# A nanobody against barstar: recognition of a surface of helices and strand

The nanobody covered a surface of barstar, the barnase inhibitor, from Crossiella, where two helical stretches met the C-terminal strand. The helices displayed small nonpolar side chains and a phenylalanine among charged residues, while the strand and the loop before it offered exposed backbone.

Target sequence: MTPVEHVVDGSTLRTGRAALAAFAEALSFPDYFGGNLDALYDCLTDLSWLPAVEHHVHWTHAEVLRRNDPDAFAGISEVLADAVAANPLLTVRVTA

Starting nanobody: EVQLVESGGGLVQAGGSLRLSCVASGITISTHIMAWYRQPPGNERDWVATIYKDRTKYADSVKGRFTVSRDNAKNTLYLQMNSLEPEDTATYYCWDQNRLIWGQGTLVTVSS

Structure prediction before any mutation:
């Protein structure tokens, strides 16, 4: 079974709202996604609408969010680390 | 100014062990998401291991052979590498995800 690769292109993501929307788009989150950190965690630890295989997420240009909305960057980063720990099918790489 | 300085790389025979160190200054690693990456010659940089709080996670290729840890009193991140194989040959980088900064890297060469 082949892992699925997902890219979150951070080059224009200057707010937490924009970043959360980009994660939702990249991973096809359900319409009930509330656009907040708790919702992000719940969706990342679920993924039942996607194939039951490994999912590799690569967040590129993450420095854009870090410079423009550092609190959102910190919150999203923590949720990603927690979700990866709770979901054995999920891996996340974050690069600047 | 934040700096990450890796050390401990070198030439080792297959089946051997090495311990890499990453000394951090300008940050407190105990509150950060820290990771090791490696870049094999001619290839892209691959994730190896992450540590955050008491949680660790490893790439499948290194599980059971590599252990990430830290010494908060020394502000130092470690990677213990056991049962090394030639495919582990790479430059190993320390990564601070909170600051999005890399160390300079330390070369590990595993000979058959």
């Amino acid at each position: 079974m082949t892992p699925v690769e997902h890219v979150v292109d951070g080059s224009t993501l200057r707010t937490g709202r924009a970043a959360l929307a980009a994660f939702a788009e990249a991973l096809s989150f359900p319409d009930y996604f509330g656009g907040n950190l708790d919702a992000l965690y719940d969706c990342l630890t679920d993924l039942s609408w996607l194939p039951a295989v490994e999912h590799h997420v690569h967040w590129t240009h993450a420095e854009v969010l870090r410079r423009n909305d550092p609190d959102a960057f910190a919150g999203i980063s923590e949720v990603l680390a927690d979700a990866v720990a709770a979901n054995p099918l999920l891996t996340v790489r974050v690069t600047a | 100014e934040v700096q990450l300085v890796e050390s401990g790389g070198g030439l080792v025979q297959a089946g051997g062990s090495l311990r890499l160190s990453c000394v951090a200054s300008g940050i407190t690693i105990s509150t950060h998401i820290m990771a090791w990456y490696r870049q094999p010659p001619g290839n892209e940089r691959d994730w190896v291991a992450t540590i955050y709080k008491d949680r660790t996670k490893y790439a499948d290729s290194v599980k059971g052979r590599f252990t990430v840890s830290r010494d908060n009193a020394k502000n130092t991140l470690y990677l213990q590498m056991n049962s090394l194989e030639p495919e582990d040959t790479a430059t190993y980088y320390c990564w601070d995800q909170n600051r999005l900064i890399w160390g300079q890297g330390t070369l590990v060469t595993v000979s058959s």

Residues are numbered sequentially along each chain, not by an antibody scheme. All structures and effects on binding were computed from predicted models of the interface, and none was measured. Each step made one mutation in the best design so far, called the current lead.

## 1. Q97I

Gln97, in the binder's CDR3, rested against Val94 of the target's strand. Changing it to isoleucine loosened the predicted hold on the target. The variant could not be placed with confidence, so its contacts were unknown, but a nonpolar neighbor was apparently not reason enough to give up the amide. The starting design remained the current lead.

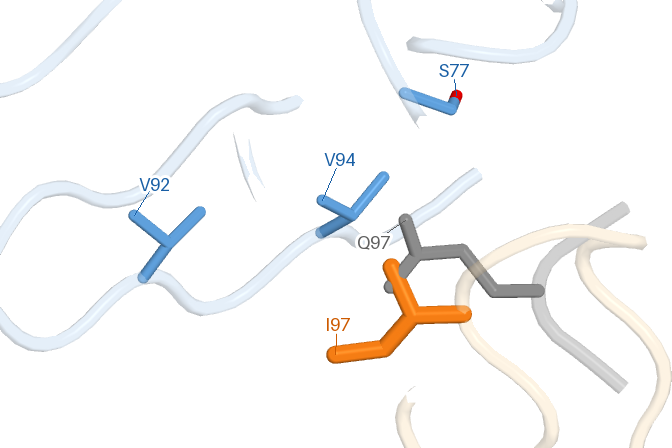
Q97I near target Ser77, Val92 and Val94, with the old side chain in gray, the new one in orange and target residues in blue. In every panel, a dashed line is a polar contact in that particular model; some don't hold up in repeat predictions, and the text doesn't count them.

## 2. Q97M

Methionine, unbranched and similar in reach to glutamine, next took the place of binder Gln97 beside target Val94. When this was modeled, the complex was destabilized. No reliable arrangement emerged, which suggested that length and flexibility could not stand in for the polar tip, and the mutation was dropped.

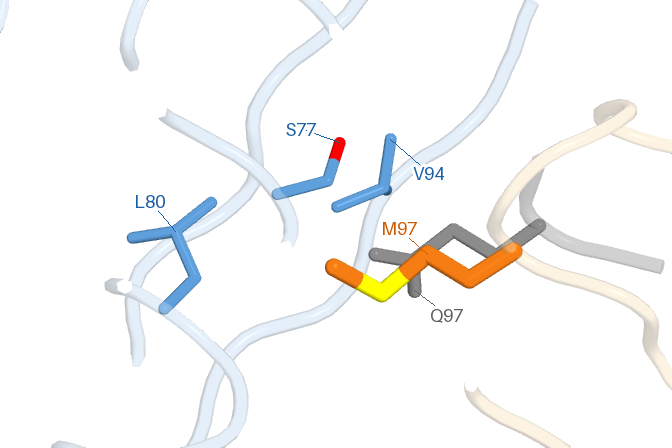
Q97M with target Ser77, Leu80 and Val94.

## 3. Q97D

The same glutamine, with its contact to target Val94, was changed to aspartate. Against the current lead, the variant lost on predicted affinity. Its position on barstar was uncertain. Aspartate is shorter than glutamine, charged and unable to donate a side-chain hydrogen bond, so polarity alone probably did not suffice either. Gln97 stayed.

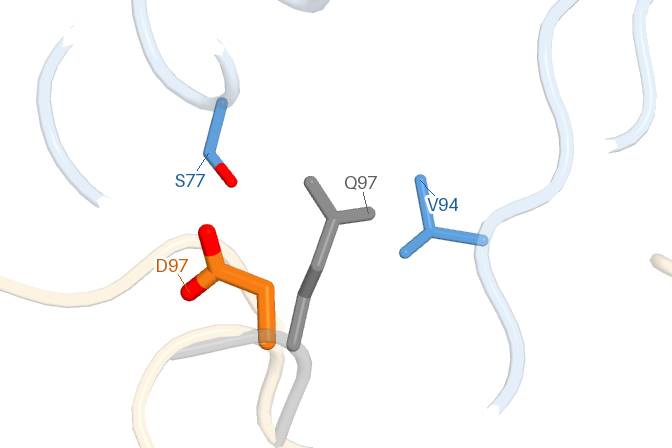
Q97D laid onto the earlier design's pose, beside target Ser77 and Val94.

## 4. Y52F

Tyr52 of the binder's CDR2 lay against Ala81 on a target helix. In the phenylalanine mutant, which lacked only the hydroxyl, predicted binding was roughly preserved. The new ring leaned on target Glu78 instead. The hydroxyl, which had no hydrogen-bond partner on the target in this pose, seemed to contribute little. The current lead kept its tyrosine.

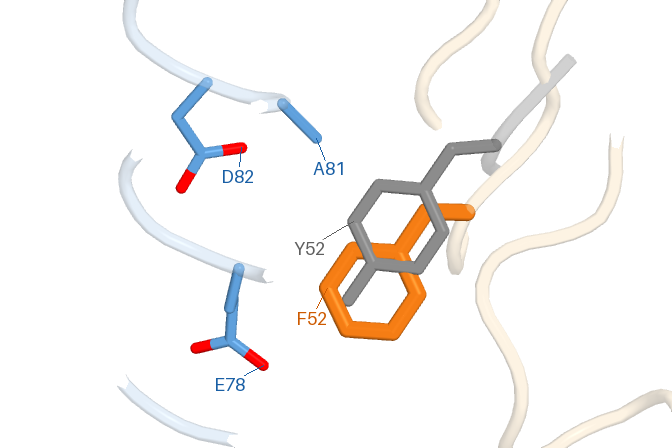
Y52F with target Glu78, Ala81 and Asp82.

## 5. I33L

Binder Ile33, in CDR1, touched Ser77 and Ala81, a turn apart on the target helix. The change to its isomer leucine made the computed hold looser. No trustworthy pose was found. Leucine branches farther from the backbone, and may have put bulk where the helix left little room. It was not retained.

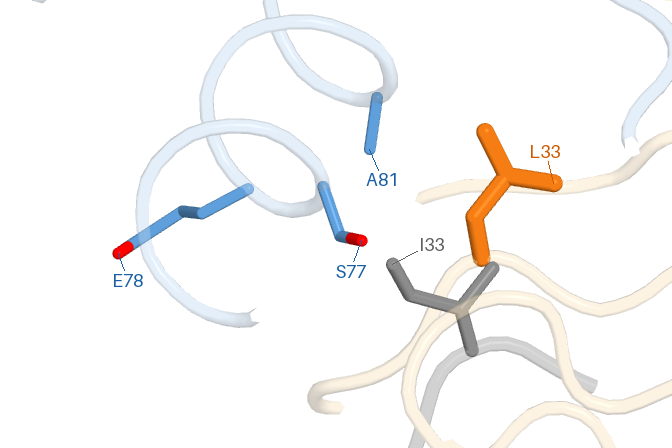
I33L beside target Ser77, Glu78 and Ala81.

## 6. L100K

Leu100 of the binder's CDR3 nestled among target Ala62, Glu63, Arg66, Phe73 and Ala96. With lysine modeled there, the complex was destabilized. The nanobody had no well-defined placement. A plausible cause was the cost of bringing a positive charge into a partly nonpolar niche bordered by Arg66. The starting design still led.

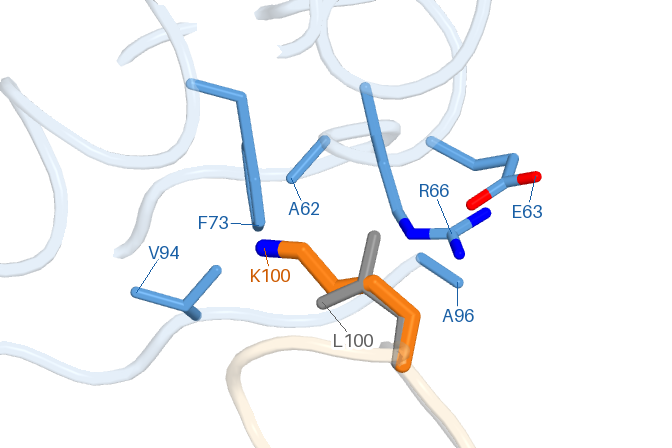
L100K laid onto the earlier design's pose, among target Ala62, Glu63, Arg66, Phe73 and Ala96.

## 7. I33V

Valine shortened binder Ile33, the neighbor of target Ser77 and Ala81, by one carbon while keeping its branch near the backbone. The variant won on predicted affinity by a wide margin and became the current lead.

Val33 only grazed Ala81, but contacts appeared elsewhere. Binder Trp47 met target Thr91, binder Tyr52 formed a hydrogen bond to target Asp82, and binder Lys57 formed one to the backbone of target Pro88. The larger residue had probably acted as a wedge, keeping the rest of the binding face from settling.

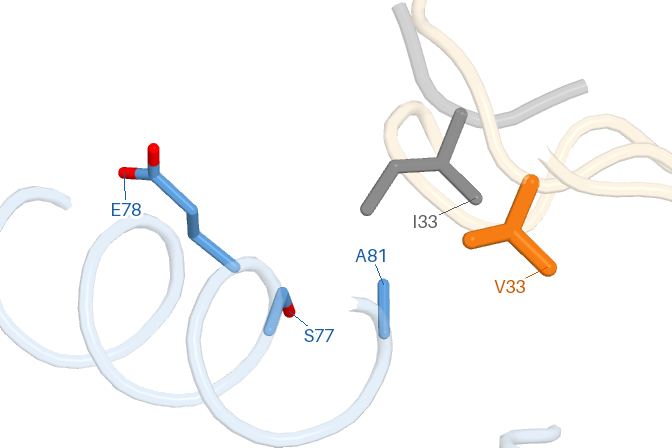
I33V beside target Ser77, Glu78 and Ala81.

## 8. R99L

Arg99 of the binder's CDR3 made only glancing contact with target Arg66. In the leucine mutant, predicted binding was enhanced. Leu99 hardly touched Arg66 either, while binder Leu100 picked up a contact with target Ala96, as in the starting design. Removing one of two neighboring positive charges was the likeliest benefit. The current lead became I33V+R99L.

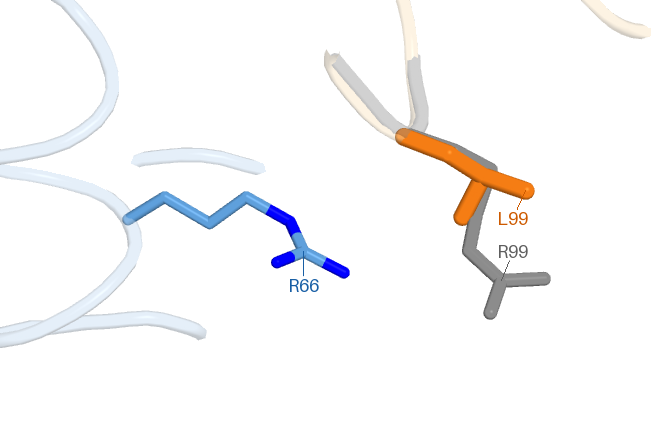
R99L opposite target Arg66.

## 9. L100R

Arginine replaced binder Leu100, which sat among target Ala62, Glu63, Arg66, Phe73 and Ala96. The predicted hold became far looser, and the mutation was discarded. The model offered no dependable pose. As with lysine, any attraction to Glu63 was presumably outweighed by the nearness of Arg66 and the loss of nonpolar packing.

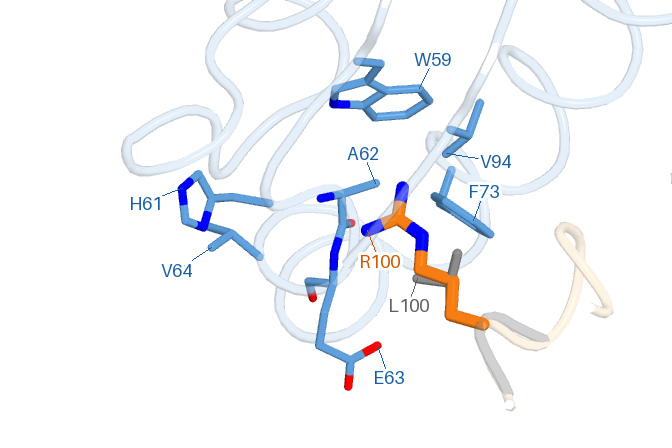
R100 of the L100R variant, laid onto the earlier design's pose, near target Trp59, His61, Ala62, Glu63 and Phe73.

## 10. L100Y

Binder Leu100, in the same niche beside target Phe73, was exchanged for tyrosine. The modeled complex was strongly destabilized. Its geometry was too uncertain for contacts to be read. Since tyrosine is uncharged, the result pointed to shape as well: a long, rigid ring with a polar end may not have fitted. Leucine was kept.

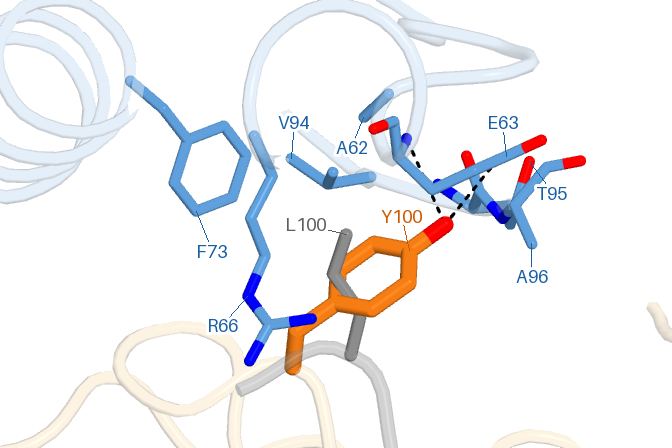
L100Y among target Ala62, Glu63, Arg66, Phe73 and Ala96.

## 11. L100A

Alanine cut binder Leu100 back to a methyl group, removing most of the side chain that met target Phe73 and its neighbors. This variant lost heavily to the current lead on predicted affinity. It too lacked a credible pose. Alanine probably left the niche unfilled, and together the substitutions here implied a need for a medium-sized aliphatic residue.

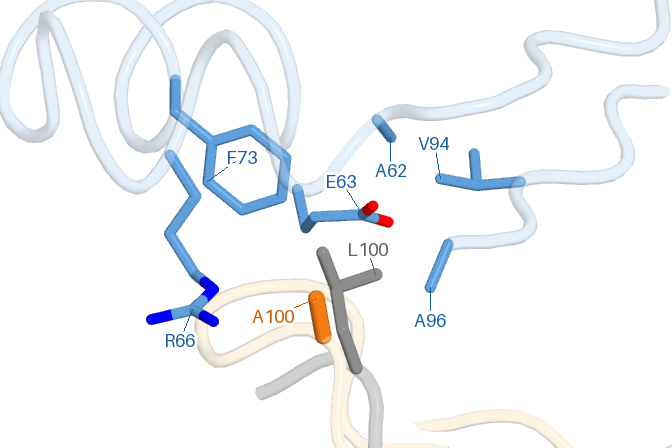
L100A with target Ala62, Glu63, Arg66, Phe73 and Ala96.

## 12. K57N

Lys57 of the binder's CDR2 ran along target Val84 and hydrogen-bonded to the backbone of Pro88 and Leu90. In the asparagine mutant, predicted binding was greatly diminished.

Asn57 merely brushed target Thr91. Binder Tyr37 and Arg55 also parted from target Thr95 and Ala85, respectively, and a salt bridge from binder Lys63 to target Glu54 disappeared. Asparagine was probably too short to reach the backbone carbonyls, releasing an anchor that steadied the wider interface. Lys57 stayed.

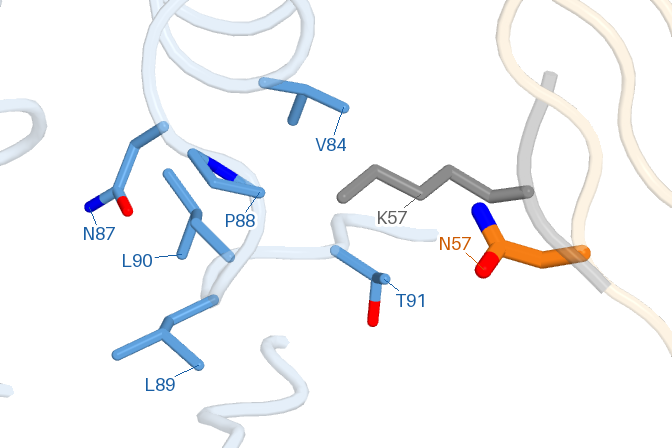
K57N near target Val84, Pro88, Leu90 and Thr91.

## 13. L99W

Binder Leu99, in marginal contact with target Arg66, was changed to tryptophan. The computed hold was much looser, so leucine remained. An indole can stack against arginine, but Trp99 scarcely touched Arg66, and binder Leu100 lost its contact with target Ala96. The bulky ring may have disturbed CDR3, although these small contact changes did not explain so large a loss.

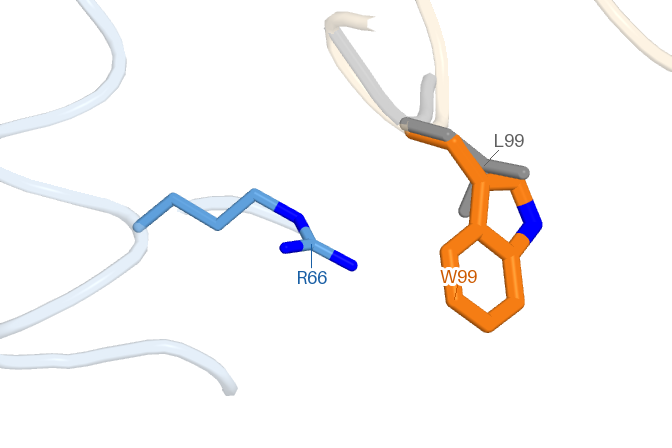
L99W opposite target Arg66.

## 14. Y52F

Phenylalanine replaced binder Tyr52 again, now in the I33V+R99L background, where the tyrosine touched target Ala81 and hydrogen-bonded to Asp82. When modeled, the complex was severely destabilized, and the current lead stood.

Phe52 lay against target Glu78, Ala81 and Asp82 without that bond, and the interface rearranged. Binder Val33 gained packing with target Ala81, binder Arg55 a salt bridge to Asp82, and binder Lys57 a hydrogen bond to the backbone of Asn87. Meanwhile binder Tyr37, Trp47 and Lys63 lost their respective contacts with target Thr95, Arg93 and Glu54. The hydroxyl, dispensable in step 4, apparently mattered once it had a partner.

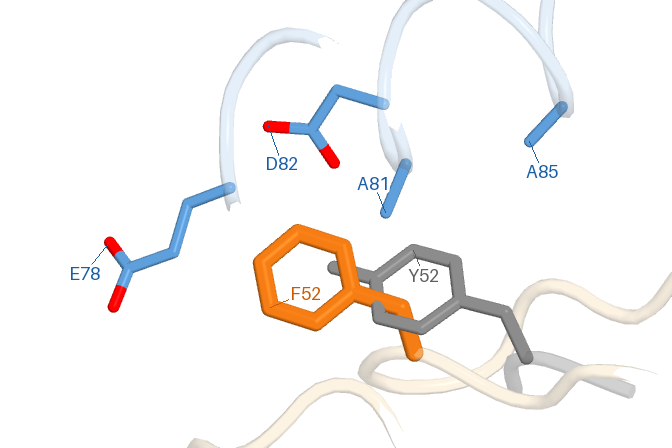
Y52F with target Glu78, Ala81, Asp82 and Ala85.

## 15. R55S

Arg55 of the binder's CDR2 pressed against target Ala85 and hydrogen-bonded to its backbone. In the serine mutant, predicted binding was greatly enhanced, making I33V+R55S+R99L the current lead.

Ser55 still touched Ala85, but the hydrogen bond was gone, as was the contact between binder Leu100 and target Ala96. The contacts thus did not account for the gain. Possibly a small neutral residue cost less to immobilize and desolvate against the helix than a long, charged one.

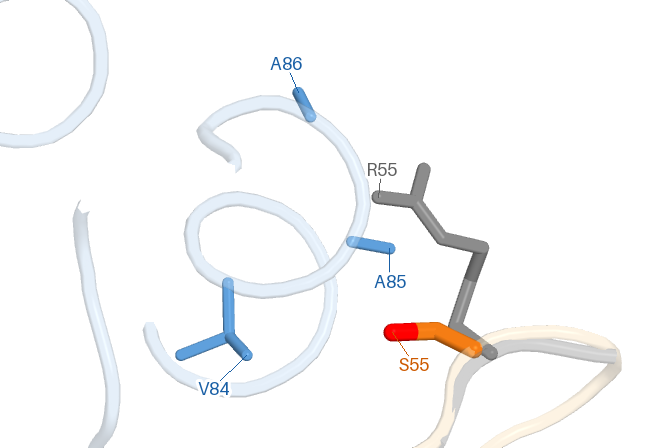
R55S beside target Val84, Ala85 and Ala86.

## 16. Y52N

Binder Tyr52 now spread over target Ala81, Asp82 and Ala85 and kept its hydrogen bond to Asp82. Changing it to asparagine left the predicted hold far looser. Asn52 touched Ala81 and bonded to its backbone, but binder Ser55 and Lys57 lost their packing with target Ala85 and Val84. A small polar group seemingly could not replace a ring lying across the helix, and tyrosine was retained.

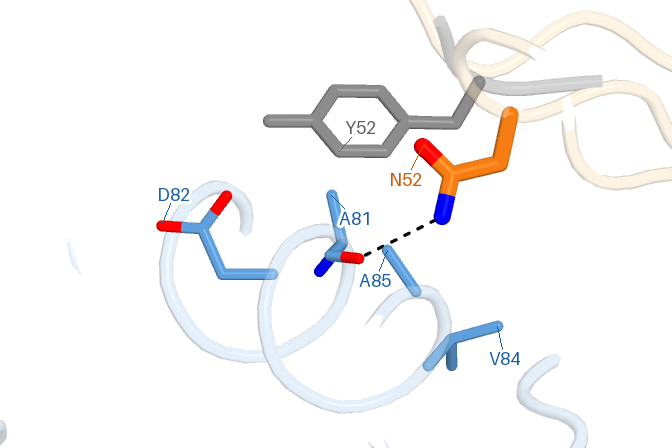
Y52N with target Ala81, Asp82, Val84 and Ala85.

## 17. V33I

Binder Val33, which only skimmed target Ala81, was returned to isoleucine. The modeled complex was sharply destabilized. Ile33 again met target Ser77 and Ala81, but binder Gln97 lost a hydrogen bond that it made in the current lead to the backbone of target Val94. This fitted the wedge interpretation, with closer local packing coming at the expense of contacts elsewhere. Valine stayed.

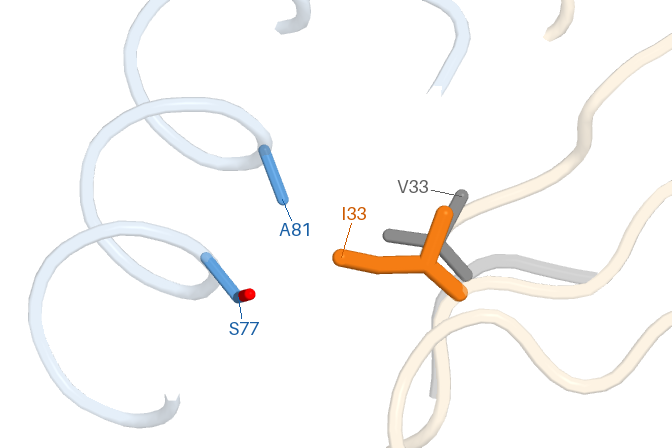
V33I beside target Ser77 and Ala81.

## 18. K57S

Serine took the place of binder Lys57, which still reached past target Val84 to the backbone of Pro88 and Leu90. The variant lost on predicted affinity and was set aside. Ser57 made only a faint contact with target Thr91, and binder Tyr52 no longer packed against target Asp82. Like asparagine, serine could donate a hydrogen bond but presumably lacked the reach.

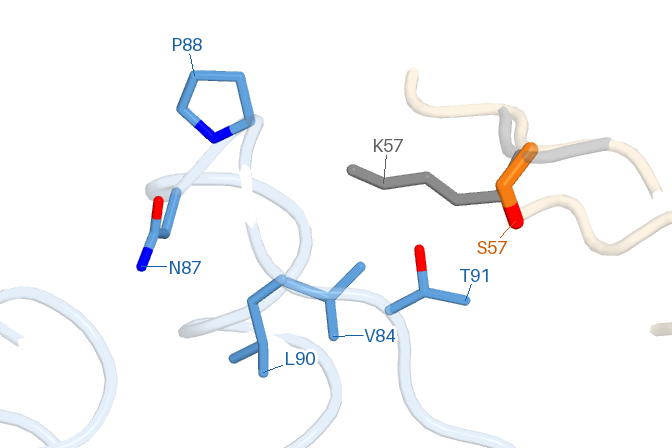
K57S near target Val84, Pro88, Leu90 and Thr91.

## 19. Q97I

Isoleucine again replaced binder Gln97, which by now both touched target Val94 and hydrogen-bonded to its backbone. Predicted binding of the mutant was greatly diminished, and glutamine was kept. Ile97 still lay against Val94 but had no polar group to offer it. The site appeared to favor a neutral amide of glutamine's length, in keeping with the earlier substitutions here.

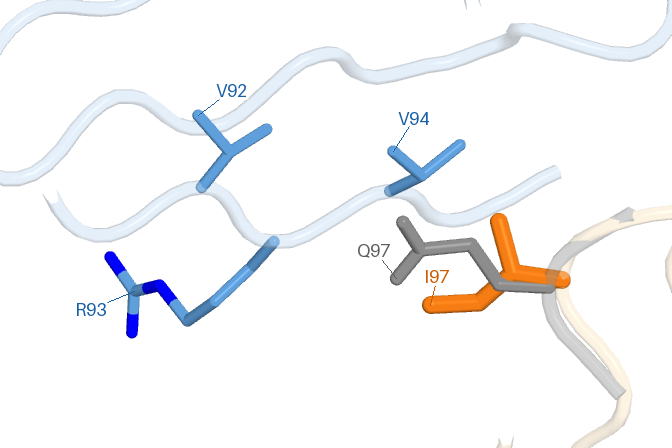
Q97I beside target Val92, Arg93 and Val94.

## The resulting design

The best design overall was I33V+R55S+R99L. Its interface was modeled with confidence, and its predicted binding was far better than that of the starting nanobody.

Final sequence: EVQLVESGGGLVQAGGSLRLSCVASGITISTHVMAWYRQPPGNERDWVATIYKDSTKYADSVKGRFTVSRDNAKNTLYLQMNSLEPEDTATYYCWDQNLLIWGQGTLVTVSS

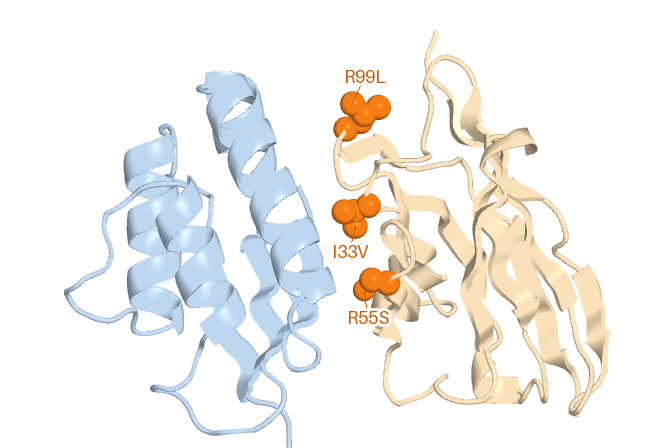
The whole final complex, with barstar in pale blue, the nanobody in pale orange and the side chains of I33V+R55S+R99L as orange spheres.

## What this surface favored

The predictions favored an interface carried by four binder residues. Tyr52 supplied a ring to cover the target helix at Ala81 and Ala85, and a hydroxyl for Asp82. Lys57 supplied a donor long enough to reach the target backbone at Pro88 and Leu90, and Gln97 a neutral amide for the backbone of Val94. Leu100 filled the niche beside target Phe73 with a medium-sized aliphatic group. Binder Trp47 and Trp95 also engaged the target's strand, but were never varied.

Around these anchors, the predictions favored modest, uncharged side chains: valine at binder position 33, serine at 55 and leucine at 99. They disfavored extra bulk at 33 or 99, positive charge near target Arg66, shorter residues at 57, loss of the ring or bonded hydroxyl at 52, and every replacement tried at 97 and 100. All the predicted gains came from making side chains smaller while leaving the anchors intact.